Researcher: The binder covers a patch of strands and loops on an FHA domain-containing protein from Acidobacteriota.

Target: MVYCGFCGGRIAADDLFCAHCGQRQPLIGASEPLRAARATAKLVVAGTTELDSSFVLQKESNLIGRTDPNSNIFPEVDLSNFDLETKVSRKHARIWRKGETFLIEDLGSVNGTVVLGRDNDTVRLAPHQPRVLENGDKLRLGETMLHFLIG

Starting binder, a 94-residue minibinder: NRQIDRLIRRIRELVRIAERLAAQPNPDVRLIRRILGIVHRIIRRIQQQLQQEEEEDGDGDADSPDKRERRRIRRQLRRLIRRRTRILYRLWMQ

Predicted complex (target, then binder):
Amino acid sequence: MVYCGFCGGRIAADDLFCAHCGQRQPLIGASEPLRAARATAKLVVAGTTELDSSFVLQKESNLIGRTDPNSNIFPEVDLSNFDLETKVSRKHARIWRKGETFLIEDLGSVNGTVVLGRDNDTVRLAPHQPRVLENGDKLRLGETMLHFLIG
Amino acid sequence: NRQIDRLIRRIRELVRIAERLAAQPNPDVRLIRRILGIVHRIIRRIQQQLQQEEEEDGDGDADSPDKRERRRIRRQLRRLIRRRTRILYRLWMQ
């Protein structure tokens, strides 16, 4: 048994709600929350301290590019604020999850997509050719530089 | 435009500082990134102001003094953006 963090009442460890105050209880019996949830990934834009420079990849497939409302294009990762010379295509690349693996694909971008691995192995992506992404890989879309991070 | 000239001078100074720091052995990457972030914010501010002035200036005279001045400013910004990008690329490669 445990105690409610809100009112101090004694409750069972597996109670979803406190019988004394009605407050929803955290999952006390969970052994490891990250094992119950799939790993999260994010892209972090280099060279800026803006609050919006980090993008959590929340969908199974995430479009990376510049927003264009006139063409009804709204990427999950919108680089418009960071693409100072308009070198990122509206539909530039996408990252999608396949099981525990993340893949990236260039979507025929004008200025290309480069992946730099942790050992400085640089690969310019052929359009529409998927490549596995690893934690810590670096990306350059046009002239916008990003870090791919898992965890 | 006098505000823009002051902002361009500030960017130029910050980029010069970042270049000097990046050229040192064992550069202070956190400080350099902070400086380049400030530069990014100022560049964005200037770009937004220029875009607003172009929308307000809607006549068709491409050779007006105001349009020539905005083109001059954009050329200066482009050079500074490229200097910033070179520093970022060096840090990003490390």

What does that surface offer?

Modeller: Binder helix 2 lies along target loops around T48 and L84, while helix 3 reaches strands bearing L116 and M145. All structures and binding changes here are computed, not measured.

Researcher: Binder R33 grazes target H147, and T85 grazes target E143 and M145. What would you expect from R33N/T85R?

Modeller: Stronger binding, probably, so this becomes the current lead. N33 brushes target G47, and R85 forms salt bridges with target E85 and E143. The charges suit each other, but neither substitution is isolated.

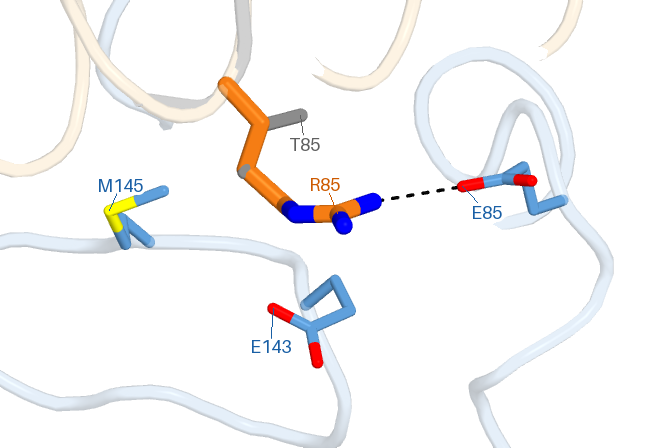
T85R beside target E85, E143 and M145, with the old side chain gray, the new one orange and target residues blue. Throughout, dashed lines are the polar contacts of just the one model drawn; the description keeps to bonds found in a majority of the models.

Researcher: Binder E13 has no steady contact, H40 hydrogen-bonds to target N81's backbone and rests against F82 and L84, and Y89 meets target M145. Would E13R/H40L/Y89F impair recognition?

Modeller: No, predicted recognition improves, and all three carry forward. R13 stays clear and F89 keeps target M145. L40 nestles against target T48, F82 and L84, while binder L36 gains target G47. Leucine plausibly suits this greasy patch.

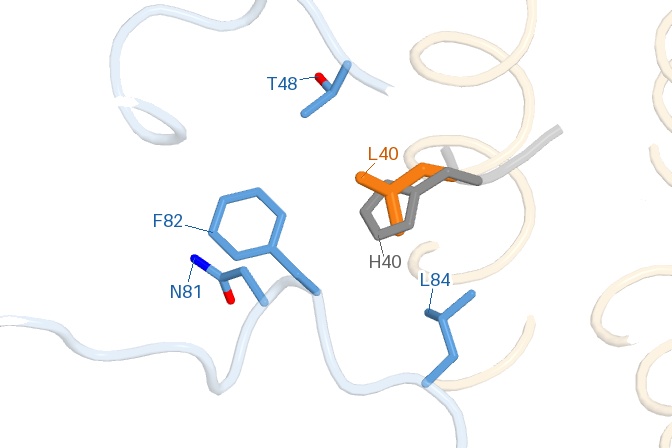
H40L beside target T48, N81, F82 and L84.

Researcher: Binder I42 has no lasting target contact. Say whether I42L raises binding.

Modeller: It doesn't; predicted binding is flat, and the lead stands. Leucine makes no steady contact either.

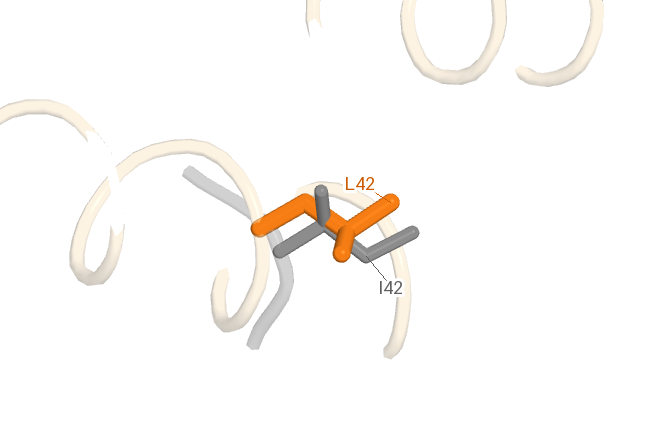
I42L, with no target residue close enough to draw.

Researcher: Binder L40 touches target T48, F82 and L84. What would you expect from L40F?

Modeller: Much weaker binding, likely. F40 keeps target F82 and L84 but loses T48, and binder L36 leaves target G47. The ring may be too bulky for the helix to settle.

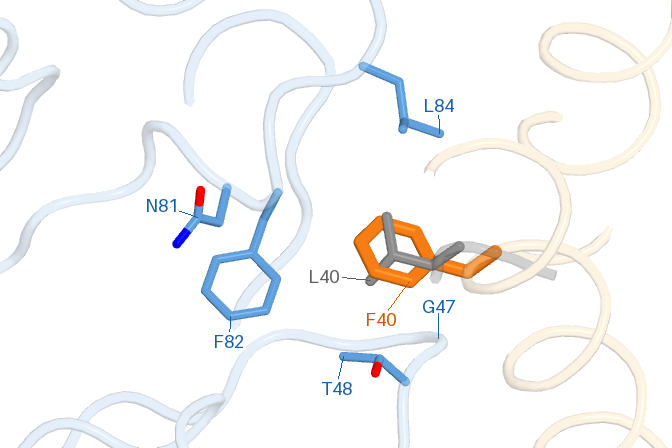
L40F beside target G47, T48, N81, F82 and L84.

Researcher: Suppose I claim that L40H, replacing that same leucine, impairs recognition. True?

Modeller: True, as modelled, so leucine stays. Histidine regains the hydrogen bond to target N81's backbone, but loses the same contacts as phenylalanine. This reversal isolates leucine's benefit: a close nonpolar fit apparently outweighs that bond.

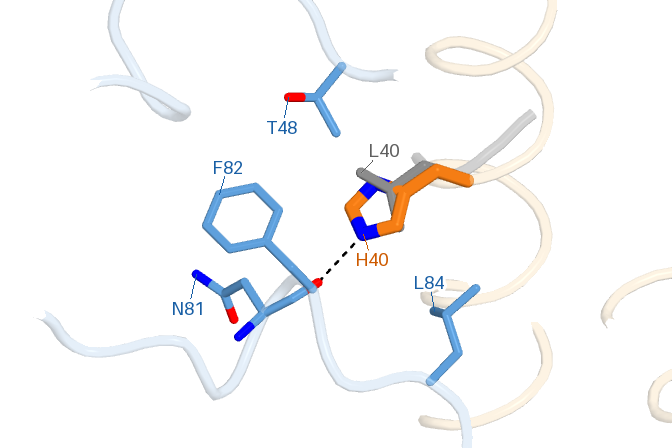
L40H beside target T48, N81, F82 and L84.

Researcher: Binder L36 touches target G47, G37 makes a backbone hydrogen bond to it, and L88 contacts target A46, G47 and M145. Does L36I/G37A/L88F raise binding?

Modeller: No, predicted binding drops sharply, and the lead is kept. The variant has no reliable placement, so its contacts are unknown. Crowding around target G47 is possible, but no single substitution can be blamed.

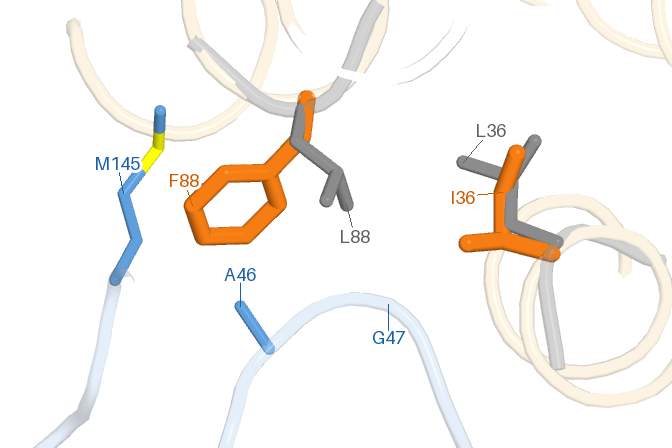
L88F and L36I laid onto the earlier design's pose, beside target A46, G47 and M145.

Researcher: Binder R30 has no steady contact, L40 sits against target T48, F82 and L84, and Q94 skims target K138. What do you expect from R30P/L40K/Q94A?

Modeller: Far weaker binding, probably, so none is retained. K40 gains a salt bridge to target E50 and a hydrogen bond to N81's backbone, but loses T48. Binder L36 again leaves target G47. A94 bonds to target K138 through its backbone, and P30 stays clear. Burying lysine could be costly, though proline might also distort helix 2.

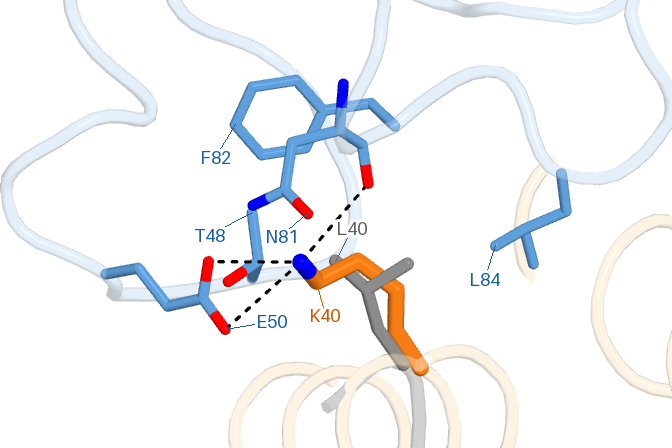
L40K beside target T48, E50, N81, F82 and L84.

Researcher: Binder F89 leans on target M145. Is it true that F89H impairs recognition?

Modeller: No, predicted recognition holds steady, as does the lead. H89 still meets target M145, although binder W92 loses its hydrogen bond to target L146's backbone. The position seems to tolerate a polar ring.

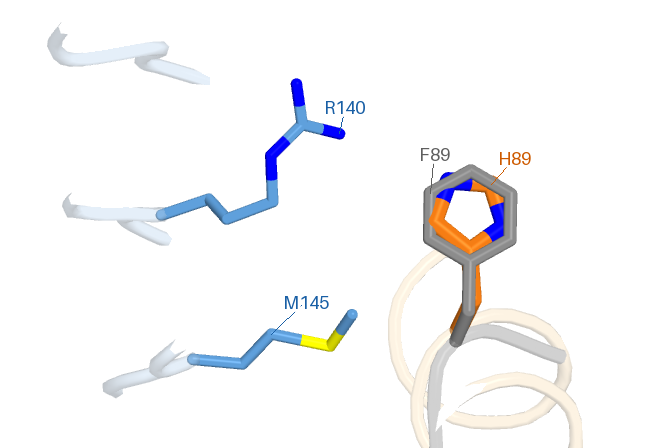
F89H beside target R140 and M145.

Researcher: Binder I43 contacts target L84, F89 contacts target M145, and Q94 skims target K138. Say whether I43E/F89Y/Q94E raises binding.

Modeller: It lowers predicted binding greatly, and is set aside. Each new residue keeps its predecessor's partner, but binder L36 and R84 both lose target G47. Glutamate against the hydrophobic target L84 is a plausible culprit, though not isolated.

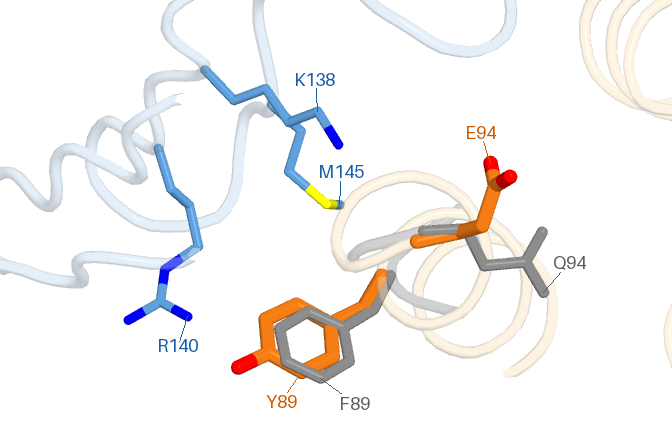
F89Y and Q94E beside target K138, R140 and M145.

Researcher: Binder R85 pairs with target E85 and E143, and F89 rests on target M145. What would you expect from R85T/F89Y?

Modeller: Roughly unchanged binding is expected, leaving the lead in place. T85 touches target E143 without salt bridges, and Y89 meets target R140 and M145. Those bridges therefore look dispensable, unless tyrosine compensates.

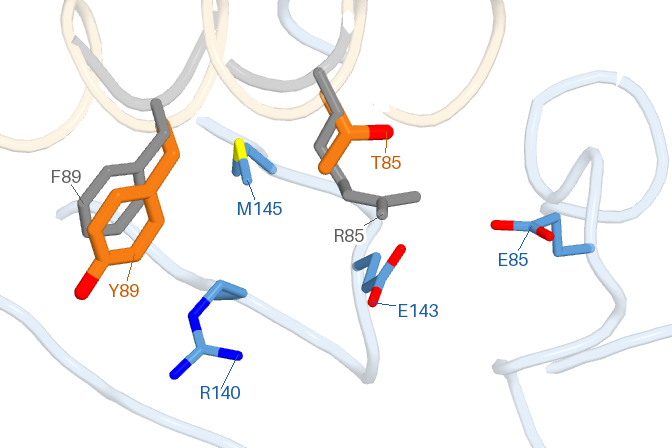
R85T and F89Y beside target E85, R140, E143 and M145.

Researcher: Binder L36, F89 and M93 touch target G47, M145 and L116, respectively. L36S/F89E/M93Y would impair recognition: true?

Modeller: Not true; modelled recognition is about level, and the lead remains. All three keep their partners, and S36 adds a hydrogen bond to target G47's backbone. That may offset losses elsewhere, including binder R85's bridge to target E85.

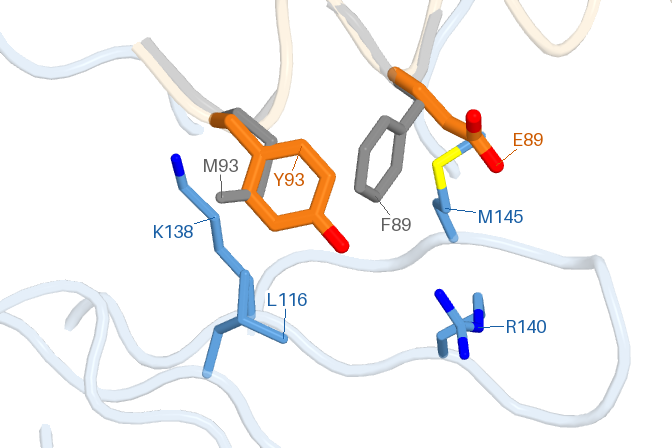
M93Y and F89E beside target L116, K138, R140 and M145, with the old binder laid onto the new pose.

Researcher: Binder L88 lies against target A46, G47 and M145. Does L88V raise binding?

Modeller: It does in the prediction, and becomes the current lead. Valine keeps those partners. Binder W92 gains target A46 and H147, and binder N33 gains target T48, although binder G37 loses its backbone bond. The shorter side chain may let the neighbours settle closer.

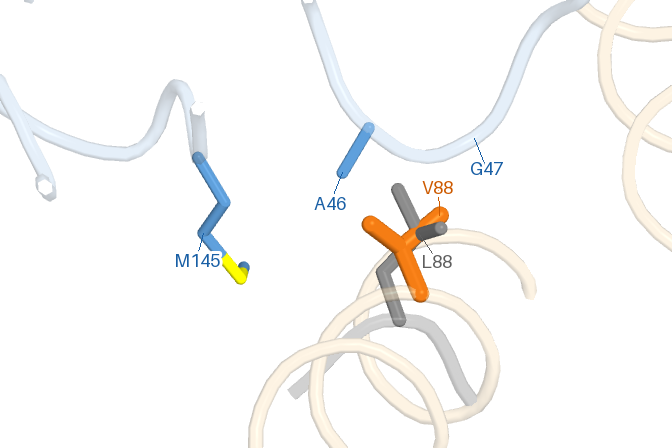
L88V beside target A46, G47 and M145.

Researcher: Binder R13 has no steady contact, N33 touches target G47 and T48, and G37 grazes target G47, T48 and E50. What would you expect from R13Q/N33Y/G37F?

Modeller: Probably similar binding, so the lead stays. Q13 remains clear, Y33 meets target A46 and G47, and F37 reaches target T48 and D52 while bonding to G47's backbone. Binder R41 loses its bridge to target E50, and binder R44 its bond to target N81's backbone, so gains and losses may cancel.

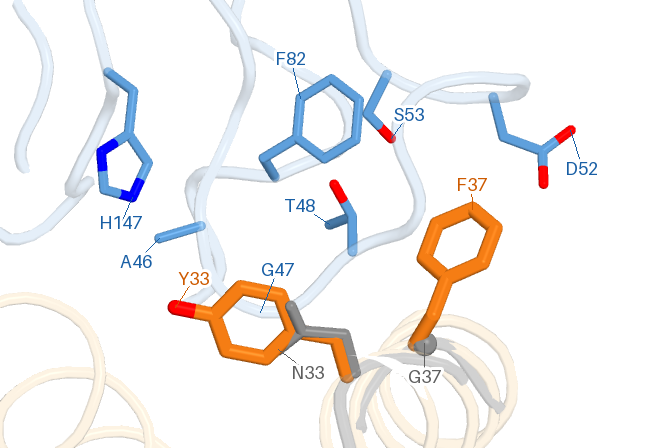
N33Y and G37F beside target A46, G47, T48, D52, S53, F82 and H147.

Researcher: Binder R34 only brushes target T49. Would R34H impair recognition?

Modeller: No, computed recognition stays steady, and arginine is kept. Histidine's contact is equally faint, suggesting a peripheral position.

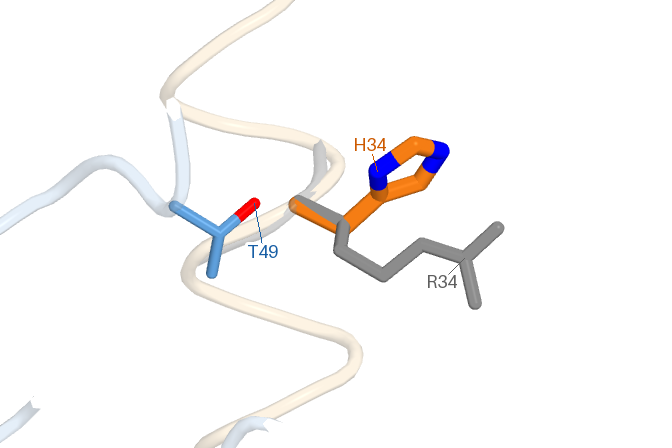
R34H beside target T49, with the old binder laid onto the new pose.

Researcher: Binder R34 brushes target T49, L40 contacts target F82 and L84, and V88 contacts target A46, G47 and M145. Say whether R34M/L40V/V88A raises binding.

Modeller: It doesn't; predicted binding falls. M34 still brushes target T49, V40 loses target F82, and A88 only grazes target G47 and M145. Binder R44 and R84 lose hydrogen bonds to the target backbone. The smaller side chains probably underfill the interface, though their effects aren't separated.

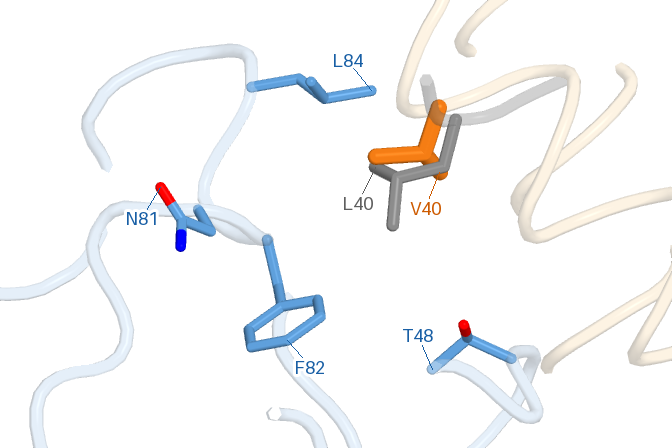
L40V beside target T48, N81, F82 and L84.

Researcher: Which design comes out best overall?

Modeller: The one carrying E13R/R33N/H40L/T85R/L88V/Y89F. Its predicted binding is far better than the start's, with a confidently modelled interface.

Final binder: NRQIDRLIRRIRRLVRIAERLAAQPNPDVRLINRILGIVLRIIRRIQQQLQQEEEEDGDGDADSPDKRERRRIRRQLRRLIRRRRRIVFRLWMQ

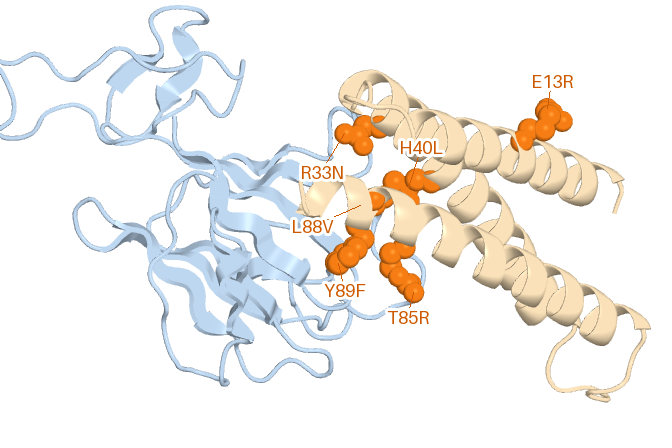
The final complex, with the target pale blue, the binder pale orange and side chains that differ from the start as orange spheres.

Researcher: What does this target want from a binder?

Modeller: The predictions favor closely fitted nonpolar side chains: leucine at binder position 40 against target F82 and L84, and valine at 88 against target A46, G47 and M145. They favor keeping I43 nonpolar too, on less direct evidence.

Binder W92 spans the target strands, while binder R41, R44, Q47 and R84 supply polar contacts, though none is varied here. Binder positions 34, 42 and 89 look tolerant, and R85's salt bridges appear optional.

The predictions argue against rings at 40 and, less certainly, against charge at 40 or 43, bulk at 88, or shrinking L40 and V88 together. An added hydrogen bond or salt bridge is no assurance of better predicted binding when the nonpolar fit suffers.